Mutations in an antibody Fv against the IGFBP N-terminal domain of rat HTR4

The target was the IGFBP N-terminal domain of serine protease HTR4 from Rattus norvegicus.

Target sequence: VSLPCPDACDPTRCPPLPSCSAGSALVPDRCGCCQVCAAVEGQECGGARGRPCVPGLRCGAPFSREPSGRAWLGTCGCA

Starting Fv (H: heavy, L: light, each numbered sequentially): VH: EVQLQQSGAELVKPGASVKLSCTASGFLIWARQIHWVKQRPEKGLEWIGRIVPVWDTTKYDPKFQDKATITADTSSNTAYLQLSSLTSEDTAVYYCAGQEYFPLQYWGQGTTLTVSS VL: DIQMTQSPASLSASVGETVTITCRASGNIGKFLAWYQQKQGKSPQLLVYNANKLADGVPSRFSGSGSGTQYSLKINSLQPEDFGSYYCQHYFTLPYTFGGGTKLEIK

Predicted complex (target, then binder):
Amino acid sequence: VSLPCPDACDPTRCPPLPSCSAGSALVPDRCGCCQVCAAVEGQECGGARGRPCVPGLRCGAPFSREPSGRAWLGTCGCA
Amino acid sequence: EVQLQQSGAELVKPGASVKLSCTASGFLIWARQIHWVKQRPEKGLEWIGRIVPVWDTTKYDPKFQDKATITADTSSNTAYLQLSSLTSEDTAVYYCAGQEYFPLQYWGQGTTLTVSS
Amino acid sequence: DIQMTQSPASLSASVGETVTITCRASGNIGKFLAWYQQKQGKSPQLLVYNANKLADGVPSRFSGSGSGTQYSLKINSLQPEDFGSYYCQHYFTLPYTFGGGTKLEIK
Repeated sequence: VSLPCPDACDPTRCPPLPSCSAGSALVPDRCGCCQVCAAVEGQECGGARGRPCVPGLRCGAPFSREPSGRAWLGTCGCA
Repeated sequence: EVQLQQSGAELVKPGASVKLSCTASGFLIWARQIHWVKQRPEKGLEWIGRIVPVWDTTKYDPKFQDKATITADTSSNTAYLQLSSLTSEDTAVYYCAGQEYFPLQYWGQGTTLTVSS
Repeated sequence: DIQMTQSPASLSASVGETVTITCRASGNIGKFLAWYQQKQGKSPQLLVYNANKLADGVPSRFSGSGSGTQYSLKINSLQPEDFGSYYCQHYFTLPYTFGGGTKLEIK
């Protein structure tokens, strides 16, 4: 389900810092390497780098496969 | 004003366990990384490990893998360091420190742990 | 694991002097290196990050330099408040180890 984390983070491989939706914030990705916006209700979560939901939401159905095929995407919503 | 407030000094017996706390104000820990650092007199700073609360994942220096357990409670905005099977080598000041993008920007005041018979 | 070798372990200097403290990493750390100052009885404070960038509020008499495995902290024109301990730390790979520290004492 999740990809292994690299031993060393290479910040040059991180995307530019995004602007986050209202109610969200920049958080570390699952490996602690790059910053991502936490997903708010209805937004995609999960994926190869891991995108968490904001507190109070869970990453759940509907699920889809990333275009790469490497990991699953979920949707943030109430439990 | 970002502050990390640590729990008070502890005096414990060898073989016991202790749980130290670090409560943040001025930011939410769920969007940060919280690190723990040990300092013994004349030994300098030793990195123990860190937690990424949004993921509830931890990493430790191998020296502390079987000694330390780091947890966080985002509802109380508090990180914890539990130390087990205490010996005199665990006598030290323990700091929590907060990280956003860069290294350790915010430091707690430290908690003195004394392990003595 | 990458180890940081910091030198000197102690250093005596007078107010107004310029001093340099060095750290050597056992492997390339790509400028992911910080310097901290710790005054007696206080928590460490960040001085420099990413090898050469000053943290907010840090006087310009502090400067960091280096790349690869060799890094330095330079303090120009020492002031009385600069005496204390200094530590480097890398954050390239886990674990994020510290150097052994340098005590900077007034002569």

All structures and binding outcomes were computed, and none was measured.

The first variant carried H:Trp55Ile in CDR-H2. The starting template had no reliable docking pose, so the tryptophan had no assignable contacts. The variant showed a loss of predicted affinity. It also failed to dock reliably, leaving the loss unexplained.

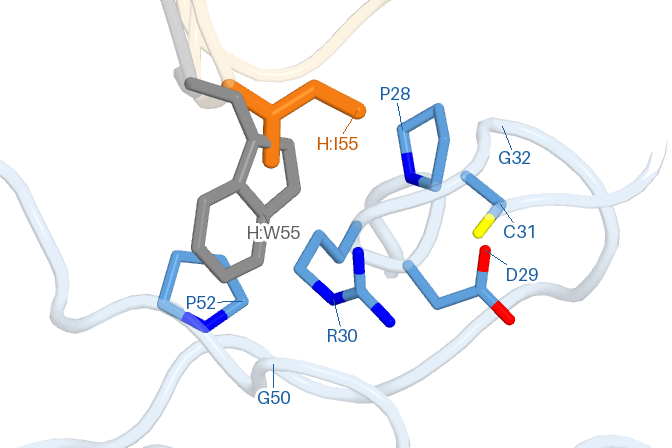
H:Trp55Ile near target Pro28, Asp29 and Arg30, with the old side chain gray, the new one orange and target residues blue. Only one of the repeated predictions is pictured each time, with dashes for its possible hydrogen bonds; the text counts only contacts that most of the models share.

L:Phe92Leu replaced a CDR-L3 aromatic whose partners were likewise undefined. After this mutation, the binder was predicted to bind about as before. Its placement remained uncertain, and the template was kept.

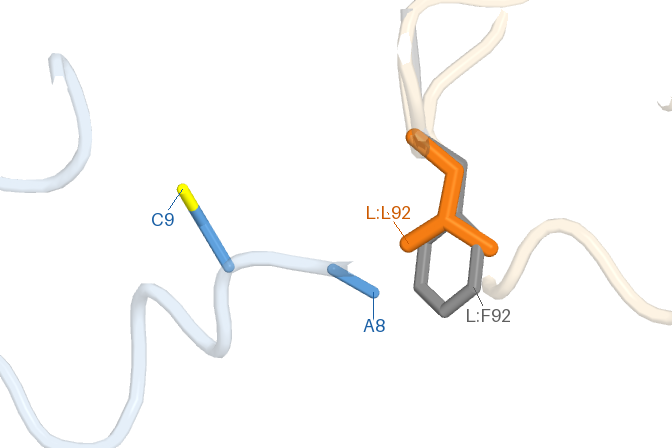
L:Phe92Leu with target Ala8 and Cys9.

H:Val54Tyr + H:Tyr101Asp enlarged a CDR-H2 residue and put an acid in CDR-H3, at positions with no established contacts. Owing to the pair, the modelled complex weakened. No dependable pose emerged, and the two effects could not be separated.

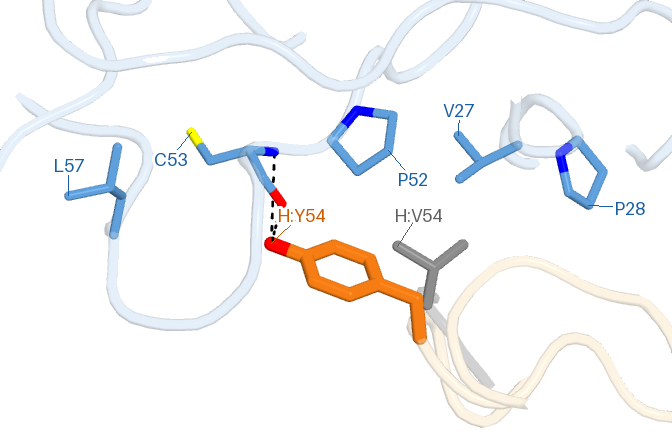
H:Val54Tyr near target Val27, Pro28 and Pro52.

Next came H:Ala31Trp in CDR-H1, where the alanine had no defined partner. The predicted outcome was a loss of affinity. The much larger side chain produced no settled pose from which to read a cause.

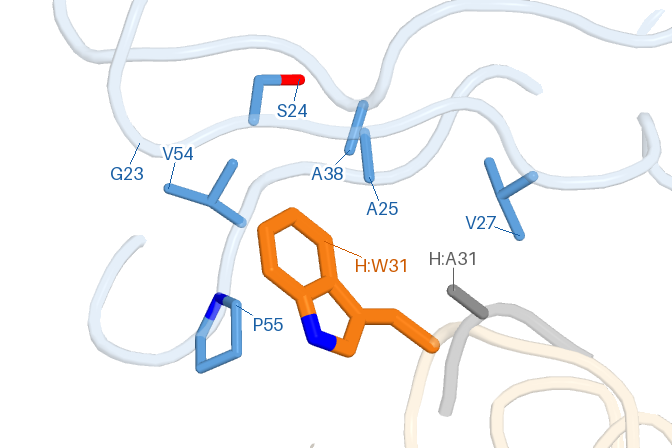
H:Ala31Trp near target Ala25, Val27 and Pro55.

H:Trp55Tyr + L:Thr93Arg changed CDR-H2 and CDR-L3 together, again without known contacts. For this variant, the computed strength of binding shrank. Docking stayed unresolved, and neither mutation could be singled out.

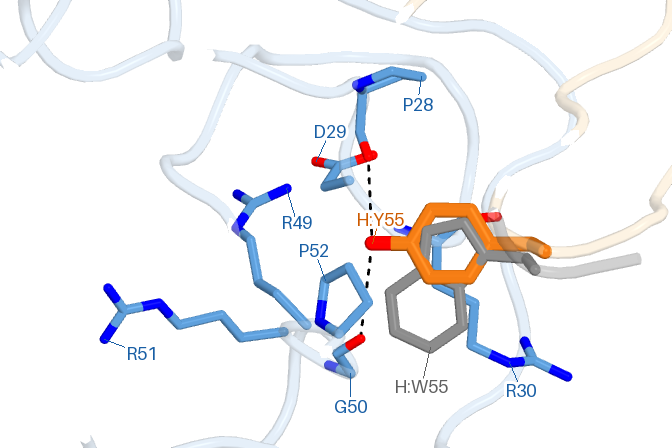
H:Trp55Tyr near target Pro28, Arg30 and Pro52.

H:Val52Leu lengthened a CDR-H2 side chain in the still undocked template. With this mutation, the modelled complex seemed far more tightly bound. A defined pose appeared, with the leucine lightly touching the target from Pro28 through Gly32. Its longer reach and lack of branching next to the backbone may have let CDR-H2 settle against this stretch. The variant became the template.

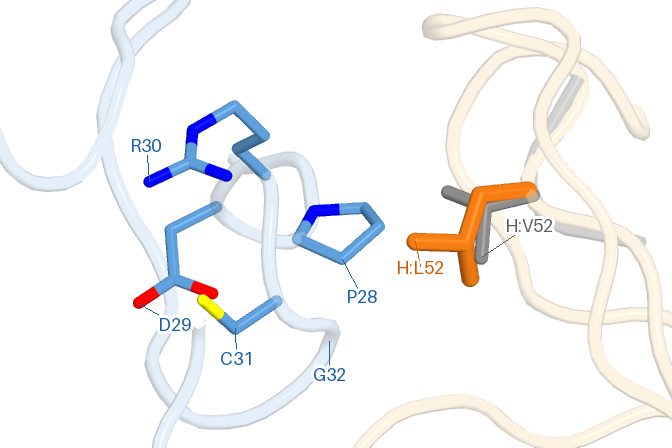
H:Val52Leu beside target residues Pro28 through Gly32.

H:Arg50Asn shortened and neutralized a CDR-H2 residue that had only grazed target Cys31 and Gly32. The variant showed a large loss of predicted affinity. The defined pose vanished, suggesting that the arginine mattered more than its faint contacts implied.

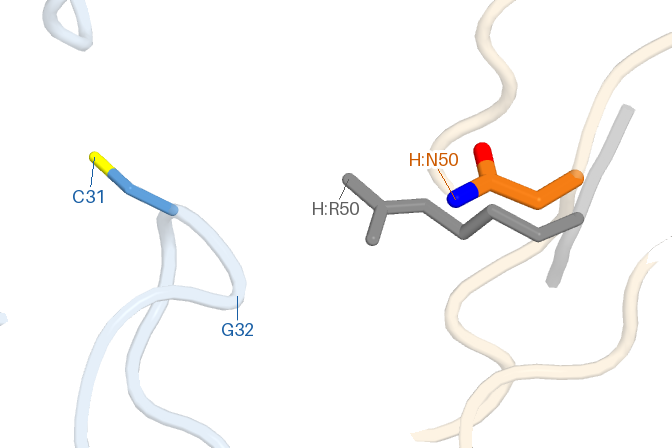
H:Arg50Asn with target Cys31 and Gly32.

H:Arg50Asp put a negative charge in place of the same arginine beside target Cys31 and Gly32. After this mutation, the binder was expected to bind far more loosely. Reliable docking was again lost. Since neutral asparagine had also fared badly, losing the arginine's length or positive charge was a likelier cause than repulsion alone.

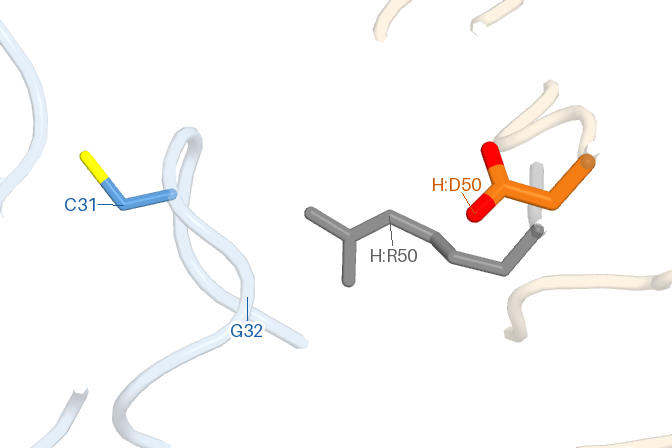
H:Arg50Asp with target Cys31 and Gly32.

H:Arg50Thr + L:Phe32Met combined another replacement of that arginine with a change in CDR-L1, where the phenylalanine had rested against target Asp10 and Pro11. Owing to these mutations, the predicted complex weakened. A pose survived, but the threonine made no consistent contact and the methionine only brushed target Cys9 and Pro11. H:Gln33 also lost its hydrogen bond to the target Gly32 backbone. A flexible chain may cover proline less well than a flat ring does, although either mutation could have been responsible.

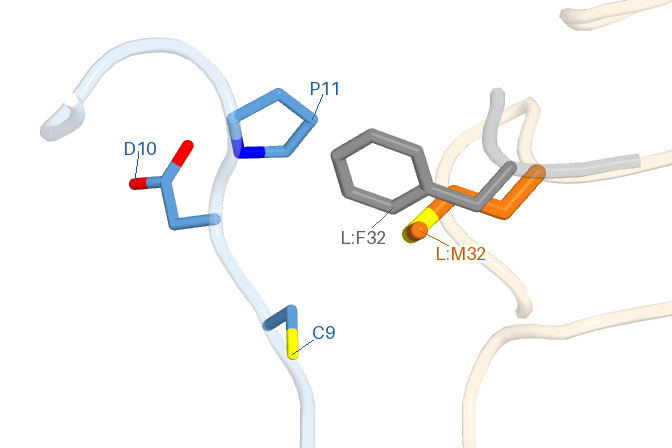
L:Phe32Met with target Cys9, Asp10 and Pro11.

H:Tyr101Trp enlarged the CDR-H3 ring lying against target Gln35. The prediction was essentially no change in affinity. The tryptophan kept that contact and also reached target Leu17, so the site apparently accepted a larger aromatic without rewarding it. The template retained tyrosine.

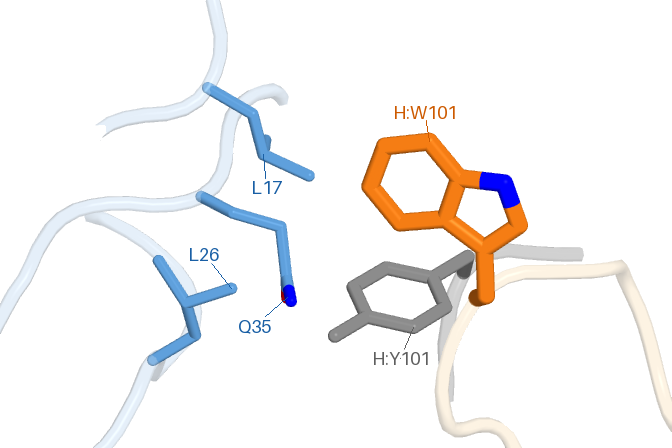
H:Tyr101Trp with target Leu17, Leu26 and Gln35.

H:Arg50Tyr + H:Tyr101Glu replaced both the arginine near target Cys31 and Gly32 and the ring on target Gln35. For this variant, the computed strength of binding shrank sharply. No reliable pose remained. Glutamate may have suited the surface near target Leu17 and Leu26 poorly, but losing the arginine could have been enough.

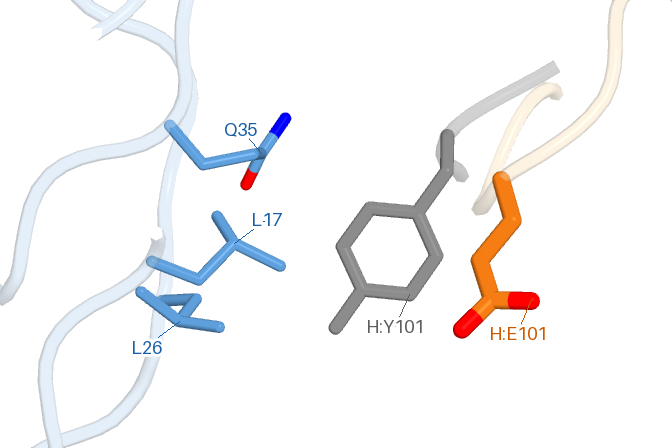
H:Tyr101Glu with target Leu17, Leu26 and Gln35.

H:Trp55Met replaced a residue that now hydrogen-bonded to the backbone of target Pro28 and Asp29 and lay against target Asp29, Arg30, Gly50, Arg51 and Pro52. With methionine, the modelled complex seemed far more loosely bound. Docking became uncertain. Tryptophan probably served by bridging two target loops with a broad ring that also donates a hydrogen bond. Neither methionine nor the earlier isoleucine and tyrosine would reproduce that shape.

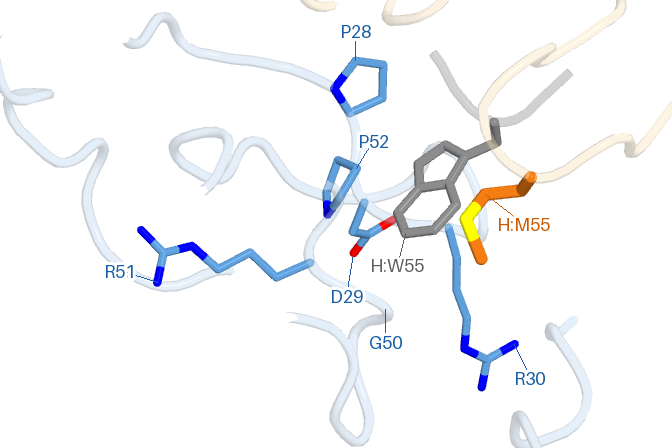
H:Trp55Met with target Pro28, Asp29, Arg30 and Gly50 through Pro52.

H:Arg50Gly + L:Phe32Ile removed the side chain near target Cys31 and Gly32 and the ring against target Asp10 and Pro11. The variant showed a large loss of predicted affinity. It had no dependable pose. This matched the other arginine replacements, so the isoleucine's own effect remained unknown.

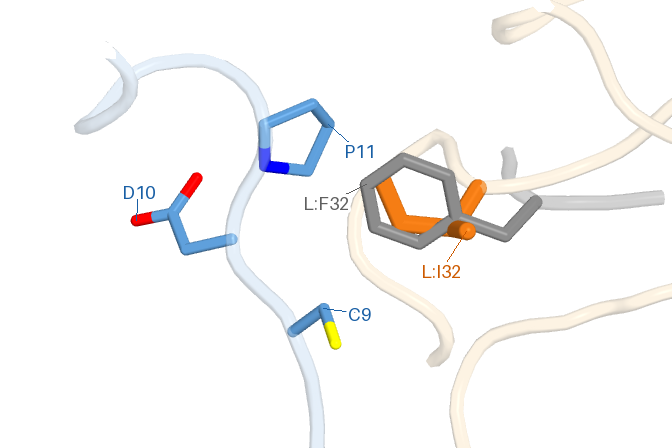
L:Phe32Ile with target Cys9, Asp10 and Pro11.

H:Ala31Glu + H:Glu100Tyr changed a CDR-H1 alanine that had skimmed target Leu26, Val27 and Pro28, and a CDR-H3 glutamate in slight contact with target Gln35. After these mutations, the binder was predicted to bind more tightly. The new glutamate sat against target Ala25 and the tyrosine lightly touched target Leu26 and Gln35, while H:Val54 lost its packing against target Pro28. A ring may have suited the leucine's surroundings better than an acid, but neither mutation was tried alone. Both entered the template.

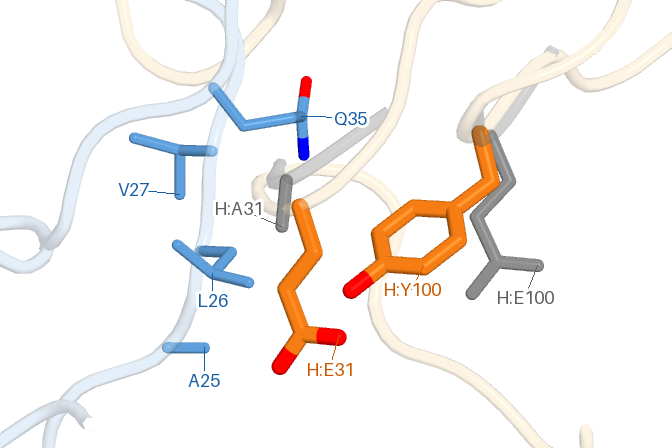
H:Ala31Glu + H:Glu100Tyr with target Ala25, Leu26, Val27 and Gln35.

H:Val54Ile added a carbon to the CDR-H2 residue nestled against target Val27 and Pro52. Owing to this mutation, the modelled complex strengthened. The isoleucine kept both contacts and reached target Pro55, while H:Trp30 shifted from target Ala38 to Ala25. A modest extension probably filled this nonpolar patch better, whereas the much bulkier tyrosine had appeared only in an unfavorable, undocked pair. The variant became the template.

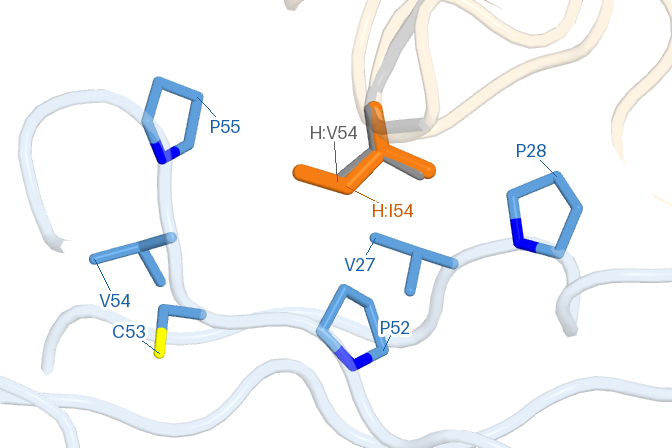
H:Val54Ile with target Val27, Pro52 and Pro55.

H:Arg32Thr + H:Leu52Gly shortened a CDR-H1 arginine that had grazed target Pro28 and removed the leucine side chain, by then seated against target Pro28 and Gly32. The predicted outcome was a large loss of affinity. The pose was lost as well. Given the earlier effect of introducing leucine, its removal was a plausible cause, though the threonine may have contributed.

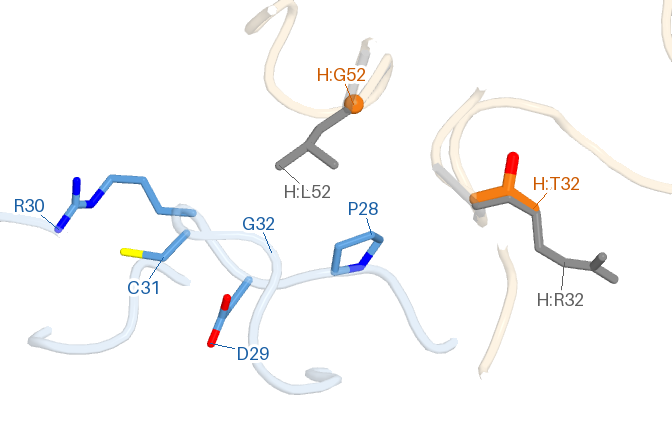
H:Arg32Thr + H:Leu52Gly beside target residues Pro28 through Gly32.

The best design carried H:Ala31Glu + H:Val52Leu + H:Val54Ile + H:Glu100Tyr. Its predicted binding was far better than that of the starting Fv, with moderate confidence in the interface.

Final Fv: VH: EVQLQQSGAELVKPGASVKLSCTASGFLIWERQIHWVKQRPEKGLEWIGRILPIWDTTKYDPKFQDKATITADTSSNTAYLQLSSLTSEDTAVYYCAGQYYFPLQYWGQGTTLTVSS VL: DIQMTQSPASLSASVGETVTITCRASGNIGKFLAWYQQKQGKSPQLLVYNANKLADGVPSRFSGSGSGTQYSLKINSLQPEDFGSYYCQHYFTLPYTFGGGTKLEIK

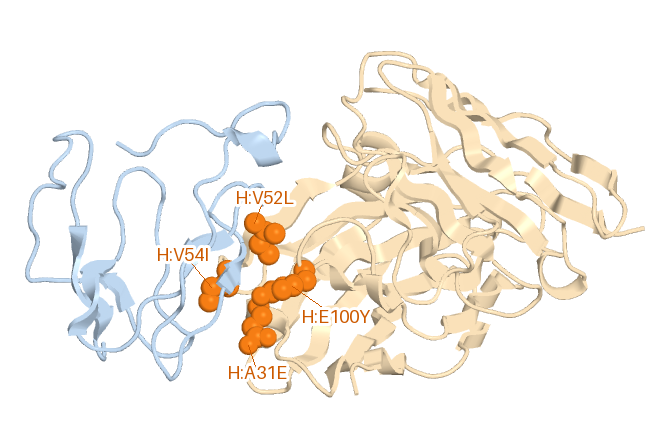
The final complex, with the target pale blue, the binder pale orange and side chains differing from the start as orange spheres.

Overall, the predictions favored close-fitting, largely nonpolar contacts centered on CDR-H2. They called for leucine at H:52 against target Pro28 and Gly32, isoleucine at H:54 against target Val27, Pro52 and Pro55, and tryptophan at H:55 bridging the target loops around Asp29 and Pro52. H:Trp30 covered the adjoining nonpolar patch, and H:Gln33 hydrogen-bonded to the target Gly32 backbone. Either tyrosine or tryptophan suited H:101 beside target Leu17 and Gln35, while H:Glu31 and H:Tyr100 were supported only as a pair. The light chain contributed L:Phe32 against target Pro11, and L:Phe92 and L:Thr93 against target Ala8.

The predictions argued most clearly against replacing H:Trp55 or H:Arg50, even though the arginine made little direct contact. Tryptophan at H:31 was disfavored in the starting Fv. Glycine at H:52, acids at H:101 and nonaromatic residues at L:32 also looked best avoided, although each was seen only alongside another mutation.